Nanobody variants against a bacterial RNA-binding protein

The target is a bacterial RNA-binding protein: MMEVYINDDFIKLQQVLKLARLVDEGSQAKFVINEGLVKLNGNICTQRGKKVVPGDKVYYDGNTVTVLKK

The starting nanobody, numbered sequentially rather than by an antibody scheme, is: QLQLVESGGGLVQPGGSLRLSCEASGFTVSRNLIGWYRQAPGKQRELVAYISSGGLINYADSVKGRFTISRDNAKNTVYLQMNSLRPEDTAIYYCAKIVVSRGPSGRVYWGKGTPVTVSS

The predicted pose of the binder on its target:
Amino acid sequence: MMEVYINDDFIKLQQVLKLARLVDEGSQAKFVINEGLVKLNGNICTQRGKKVVPGDKVYYDGNTVTVLKK
Amino acid sequence: QLQLVESGGGLVQPGGSLRLSCEASGFTVSRNLIGWYRQAPGKQRELVAYISSGGLINYADSVKGRFTISRDNAKNTVYLQMNSLRPEDTAIYYCAKIVVSRGPSGRVYWGKGTPVTVSS
């Protein structure tokens, strides 16, 4: 289980993957999101700018990332 | 040279079943991320299921519980068992090798596709 802490009320989906170090750069995040390899709260999400809020769960490559507020 | 050949598509009634096969050559399916995608007329291509090199399996919500992805490493083949088919499953189904790059953008290598029609 992985956790990512944010100061703001939301963070973009692609930034969750970068903060969790599941991708190295934005182009990798764009690719995996666009190809449908990422789930947000159990559903495939292909919008890399999708707003992710505290309590949301992001799944990619066998990892579940829980987004939490600092 | 890399090749993916899909088979097993056809016409089936709602509630029916089909088994799609994807035979690979030029690479080993067990060492790669292999996916089934589908594209319905007028719609964007969408991921249906994938199986990773480590055997991790995932499904689109729309097919979970009805479709099963599996592989036979001895035959270098990936399967998609499709049960309880619905008209909305009508599409061309593509087997794909998905390469996720750590640097530049990744690549998807496609088969030719096998059409599936679910109609009364």

All structures and binding outcomes here are computed predictions, not measurements.

What happens when the starting binder receives Asn58Asp in CDR2 and Gly106Asn in CDR3? Asn58 rests against target Lys39 and hydrogen-bonds to it, while Gly106 only grazes target Phe31. The pair brings a predicted gain and becomes the best design so far. Asp58 forms a salt bridge with Lys39, Asn106 lies against Phe31, and binder Leu56 now meets target Gly62. Charge pairing and fuller cover of the aromatic ring could both help, but this variant cannot separate them.

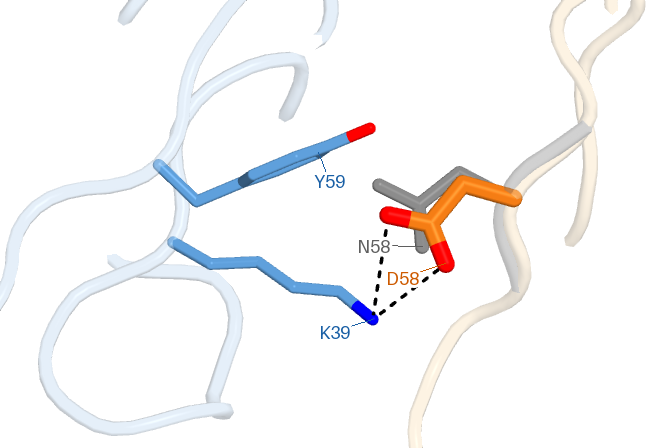
Asn58Asp is shown near target Lys39 and Tyr59, with the old side chain gray, the new one orange and target residues blue. These views use one predicted model apiece and draw its polar contacts as dashes; the description keeps to bonds found in a majority of the models.

How does Val108His fare in CDR3, where the valine sits against target Phe31 and Glu35? The predicted loss is large, and valine stays. The binder can no longer be placed reliably on the target. A bigger, more polar ring may fit badly beside Phe31.

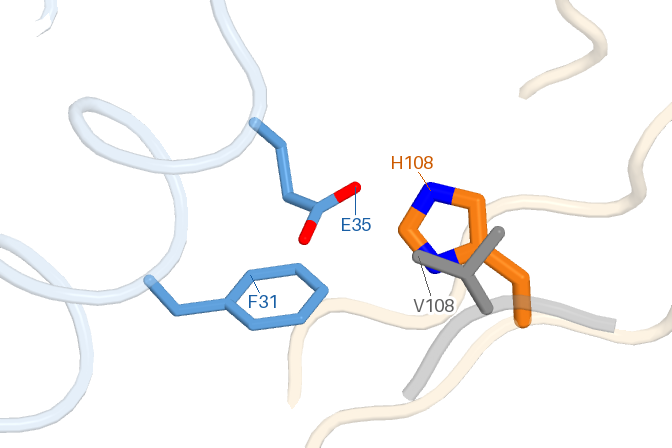
Val108His is shown with target Phe31 and Glu35.

What follows from combining Tyr50Asn and Tyr59Phe in CDR2? Binder Tyr50 leans on target Leu37, and binder Tyr59 hydrogen-bonds through its backbone to target Lys39. This variant is a poorer predicted binder and is set aside. Phe59 keeps the backbone bond, but Asn50 scarcely reaches Leu37, and binder Leu56 loses target Gly62. Reduced hydrophobic cover of Leu37 is a plausible cause, although the edits are not separated.

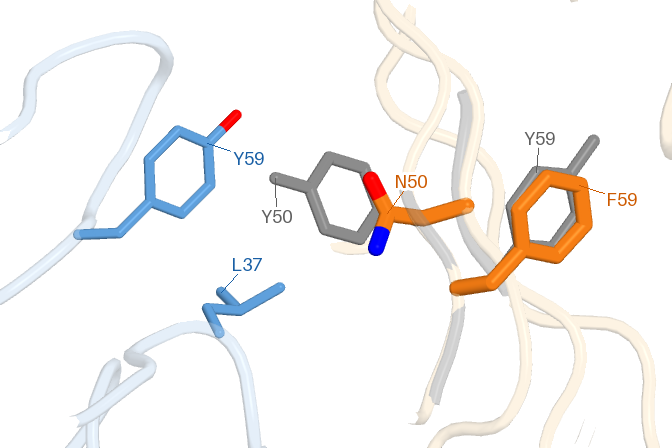
Binder edits Tyr50Asn and Tyr59Phe appear with the target's Leu37 and Tyr59.

What about Asp58Trp with Val100Leu? Asp58 pairs with target Lys39, while Val100 in CDR3 nestles among Gln28, Phe31 and Val32 on a target helix. The result is a large predicted loss, and neither edit is kept. No dependable arrangement of the complex emerges. Removing the charge pair, crowding the helix or both could be responsible.

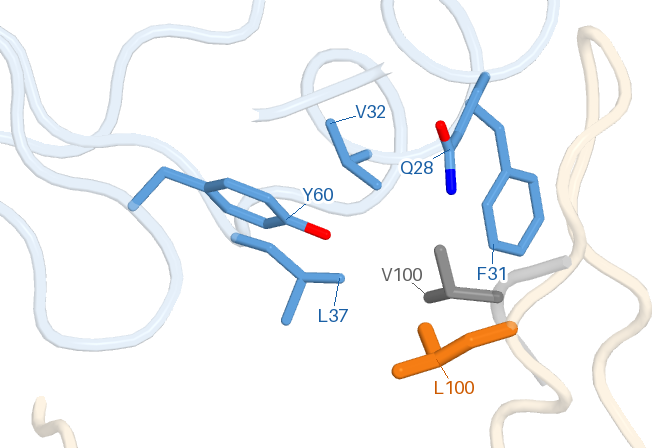
Val100Leu, overlaid on the earlier design's pose, is shown with target Gln28, Phe31, Val32, Leu37 and Tyr60.

How do Val99Ile and Asn106Phe act together in CDR3? Val99 just brushes target Phe31, and Asn106 lies against the same ring. The variant is a much poorer predicted binder and is dropped. Its placement is too uncertain to read contacts from. Both edits add bulk, which the loop may be unable to accommodate near Phe31.

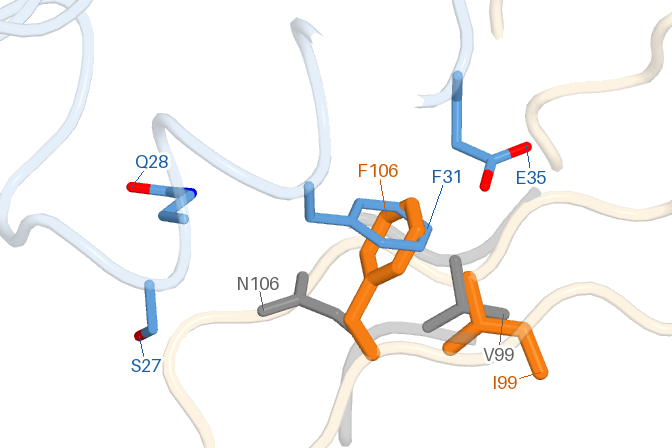
Val99Ile and Asn106Phe, overlaid on the earlier design's pose, appear with target Ser27, Gln28, Phe31 and Glu35.

What does Leu56Asn do in CDR2, where the leucine rests on target Asp61 and Gly62? Predicted binding is about the same, so leucine stays. Asn56 only skims target Tyr59, Asp61 and Gly62. Elsewhere, the backbone of binder Ser101 gains a hydrogen bond to target Gln28, and binder Arg102 trades close packing against target Asp24 for a salt bridge with target Glu25. These shifts may offset each other, or leucine's contact may contribute little.

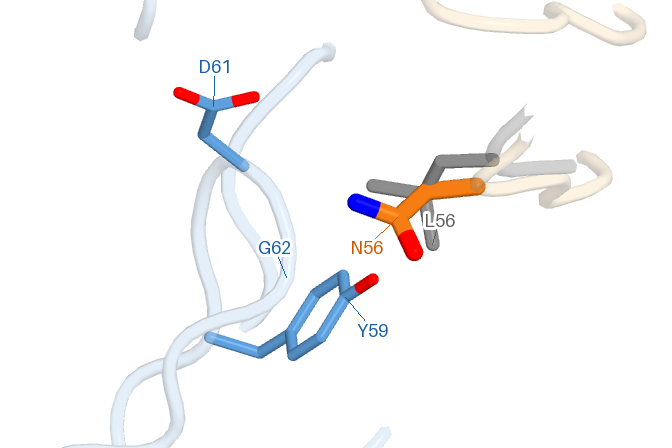
Leu56Asn is shown with target Tyr59, Asp61 and Gly62.

What comes of pairing Asn106Ile with Arg107Asp? In CDR3, Asn106 sits against target Phe31, which Arg107 touches only lightly. A large predicted loss follows, and both edits are discarded. The model finds no trustworthy binding position. Adding a beta-branched residue or reversing a charge might disturb the loop, but there are no contacts to confirm either idea.

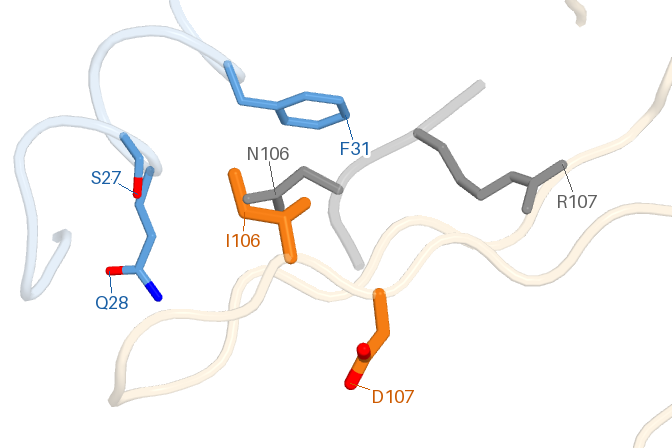
Asn106Ile and Arg107Asp appear with target Ser27, Gln28 and Phe31.

And Arg107Gln with Val108Leu? Arg107 lies at the fringe of target Phe31, while Val108 contacts both Phe31 and target Glu35. This is a poorer predicted binder, so the best design so far stands. Gln107 remains peripheral, and Leu108 keeps Glu35 but loses Phe31. Binder framework residues Tyr37 and Arg45 gain polar contacts with Glu35, while binder Leu33 leaves target Leu37. The new polar contacts apparently do not repay the lost hydrophobic ones.

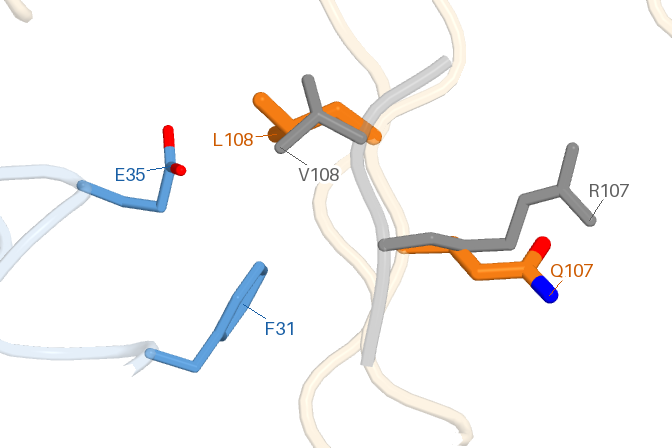
Arg107Gln and Val108Leu are shown with target Phe31 and Glu35.

How does the binder respond to Tyr59Pro and Arg107Pro? Its Tyr59 makes a backbone hydrogen bond to target Lys39, and its Arg107 grazes target Phe31. The predicted loss is large, and neither proline is retained. The modeled complex is unreliable. Proline restricts the backbone and lacks an amide hydrogen, so it could disrupt the Lys39 bond or reshape either loop.

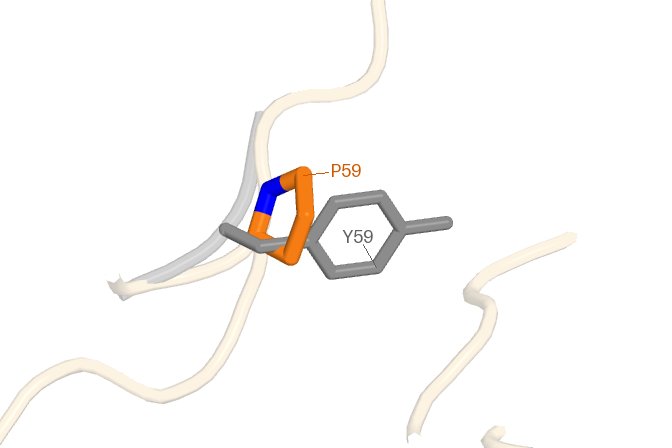
Tyr59Pro is overlaid on the earlier design's pose, with no target residue near enough to draw.

What is the effect of Leu33Trp in CDR1, where the leucine touches target Leu37? The prediction is essentially unchanged, and Leu33 stays. Trp33 keeps Leu37 and also reaches target Asp61, but binder Leu56 loses target Gly62, and binder Val100 loses target Gln28 and Phe31. The large ring seems to gain contact locally at the expense of fit elsewhere.

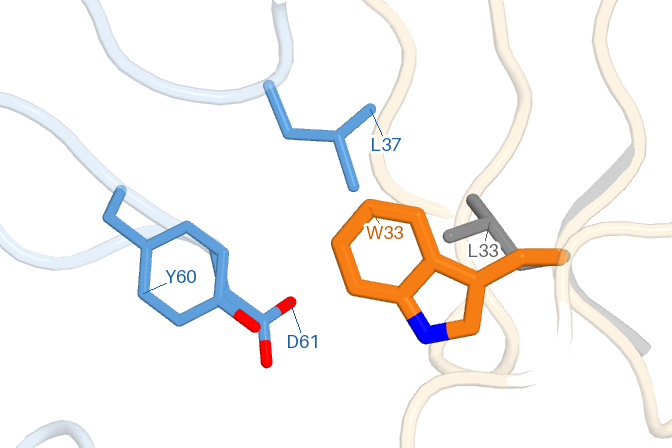
Leu33Trp appears with target Leu37, Tyr60 and Asp61.

Where does Leu56Phe lead, given that the leucine lies against target Asp61 and Gly62? It yields a much poorer predicted binder and is not kept. Phe56 holds on to Gly62 and exchanges Asp61 for target Tyr59. The ring may be too bulky for this loop, though so modest a contact change does not explain the size of the loss.

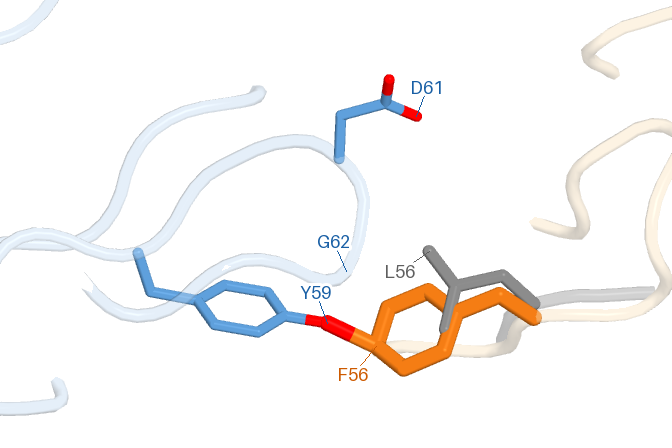
Leu56Phe is shown with target Tyr59, Asp61 and Gly62.

What happens with Ser101Ala, at a CDR3 serine in only faint contact with target Gln28? It gives a predicted gain and joins the best design so far. Ala101 hydrogen-bonds to Gln28 through its backbone. Since a methyl group cannot make that bond itself, alanine probably helps by favoring a loop shape that presents the backbone to the target.

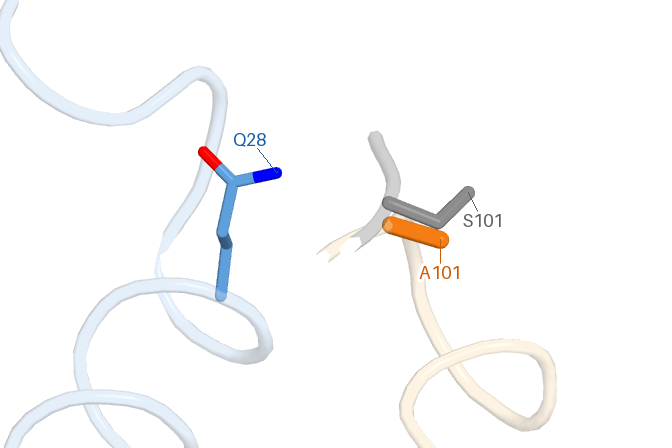
Ser101Ala is shown beside target Gln28.

How does Tyr50Val turn out, replacing the CDR2 ring that leans on target Leu37? The outcome is a large predicted loss, and tyrosine stays. Val50 hardly reaches Leu37, and binder Leu56 comes away from target Asp61 and Gly62. As with asparagine here, a shorter side chain accompanies looser contact nearby, suggesting that the position needs reach as well as hydrophobicity.

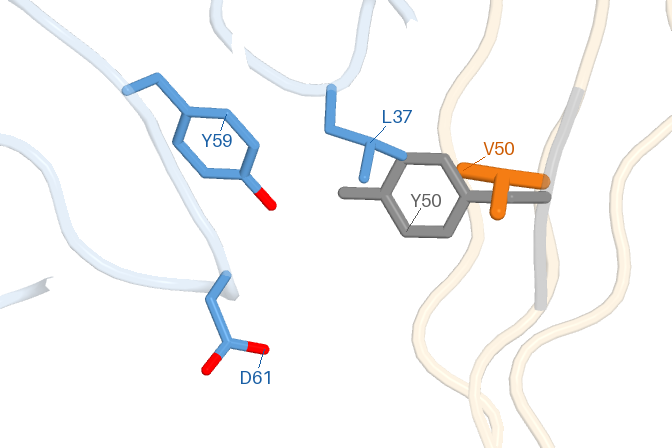
Tyr50Val appears with target Leu37, Tyr59 and Asp61.

What of Ser52Asn, at a CDR2 serine with no consistent target contact? The variant is a better predicted binder and becomes the best design so far. Asn52 hydrogen-bonds to target Asp61. Its longer side chain likely spans a gap that serine cannot, offering an amide donor to the acidic residue.

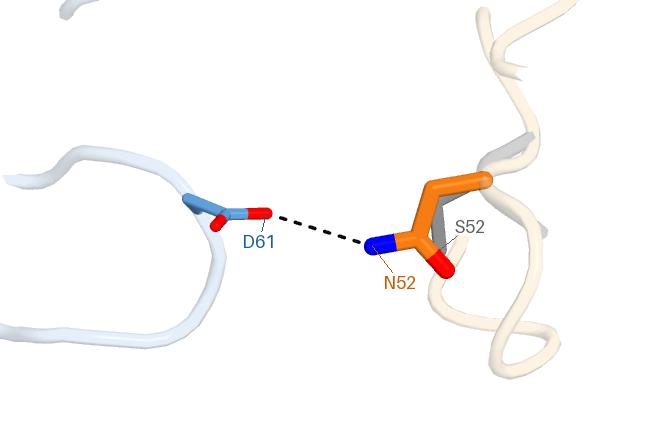
Ser52Asn is shown beside target Asp61.

How does Leu56Ile compare, swapping the leucine on target Asp61 and Gly62 for its isomer? It brings a predicted loss, so leucine remains. Ile56 keeps only the Gly62 contact. Shape may matter more than hydrophobicity here: leucine and the tolerated asparagine branch at the same carbon, whereas isoleucine branches nearer the backbone and phenylalanine carries a whole ring.

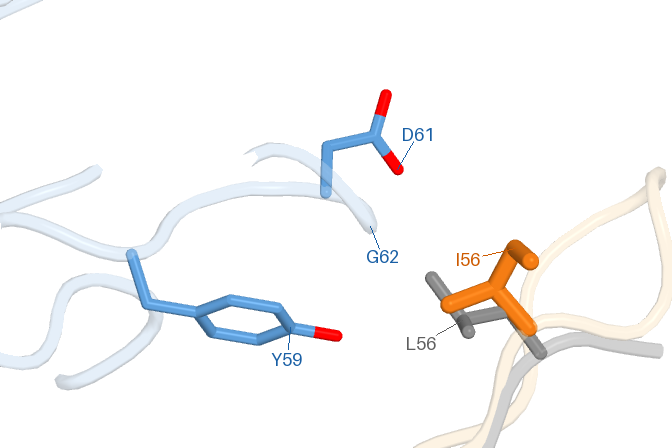
Leu56Ile appears with target Tyr59, Asp61 and Gly62.

What does Asp58Asn do, restoring the starting residue where aspartate forms a salt bridge with target Lys39? This variant is a poorer predicted binder, and Asp58 is retained. Asn58 makes a hydrogen bond to Lys39 instead. Binder Tyr37 gains a bond to the backbone of target Glu35, while binder Leu33 and Leu47 lose target Leu37. Because this edit stands alone, it supports a benefit from the negative charge at position 58.

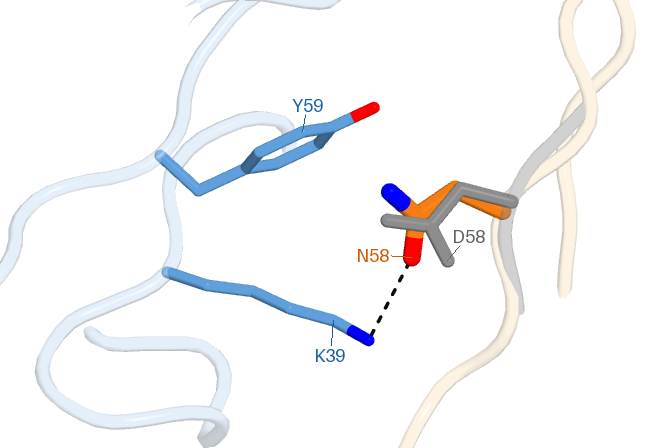
Asp58Asn is shown with target Lys39 and Tyr59.

What results from Val100Phe, where the valine fits among target Gln28, Phe31 and Val32? The predicted loss is large, and valine is kept. The binder has no well-defined position on the target. Together with the earlier variant containing Leu100, this suggests that the space against the helix suits only a small side chain.

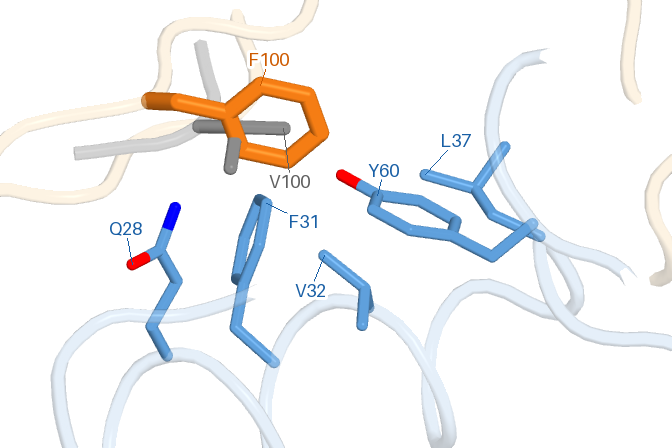
Val100Phe, overlaid on the earlier design's pose, appears with target Gln28, Phe31, Val32, Leu37 and Tyr60.

How does Asp58Ile fare, replacing the charged partner of target Lys39? It produces a predicted loss and is set aside. Ile58 lies against target Lys39 and Tyr59. Again binder Tyr37 gains the bond to target Glu35's backbone, while binder Leu33 and Leu47 leave target Leu37. Nonpolar contact appears to be an inadequate substitute for the salt bridge.

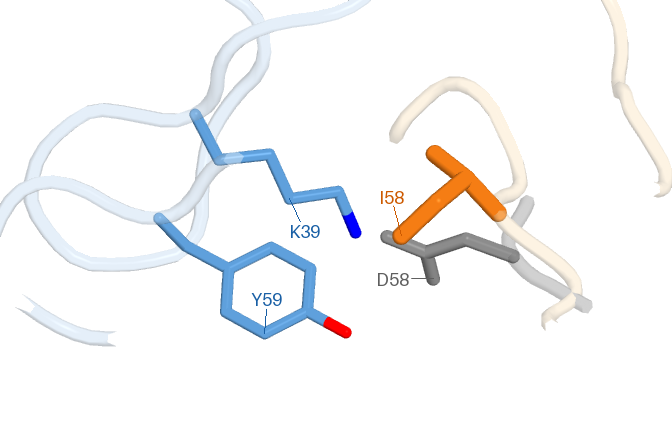
Asp58Ile is shown with target Lys39 and Tyr59.

The best design overall carries Ser52Asn, Asn58Asp, Ser101Ala and Gly106Asn, and is a much better predicted binder than the start, with a confidently modeled interface. Its sequence is: QLQLVESGGGLVQPGGSLRLSCEASGFTVSRNLIGWYRQAPGKQRELVAYINSGGLIDYADSVKGRFTISRDNAKNTVYLQMNSLRPEDTAIYYCAKIVVARGPSNRVYWGKGTPVTVSS

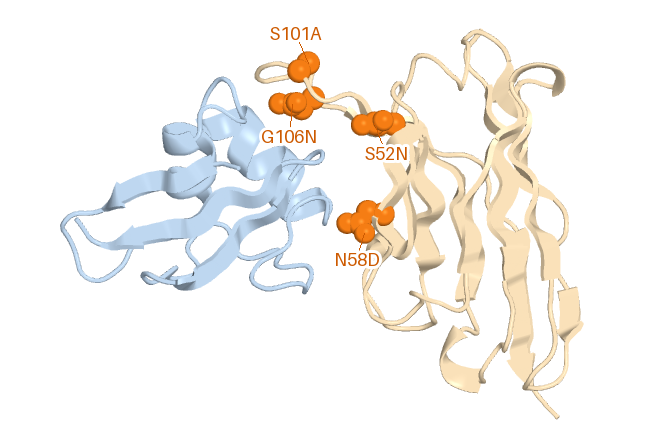
The final complex shows the target in pale blue and the binder in pale orange, with side chains that differ from the start as orange spheres.

So what does this target want from a binder? The predictions favor closely fitted hydrophobic contact around target Leu37 and Phe31. Binder Leu33, Leu47 and Tyr50 cover Leu37, with a large aromatic side chain preferred at position 50 and tryptophan tolerated at 33. Binder Ile98, Val100, Asn106 and Val108 surround Phe31, with compact valines favored at 100 and 108. Asn106 belongs to the best design, but its own contribution is never isolated.

Around that center, the predictions favor matched polar partners: binder Asp58 for target Lys39, binder Asn52 for target Asp61, and alanine at 101, whose backbone meets target Gln28. The final model also pairs binder Arg102 with target Asp24, and bonds the backbone of binder Gly103 to target Glu25 and Ser27, though no edit tests those binder positions.

The predictions argue against shortening Tyr50, removing the charge at 58, enlarging Val100 or Val108, and placing isoleucine or phenylalanine at 56. They also disfavor the variants with prolines at 59 and 107 or a bulky hydrophobic residue at 106, although those edits come in pairs and cannot be blamed individually.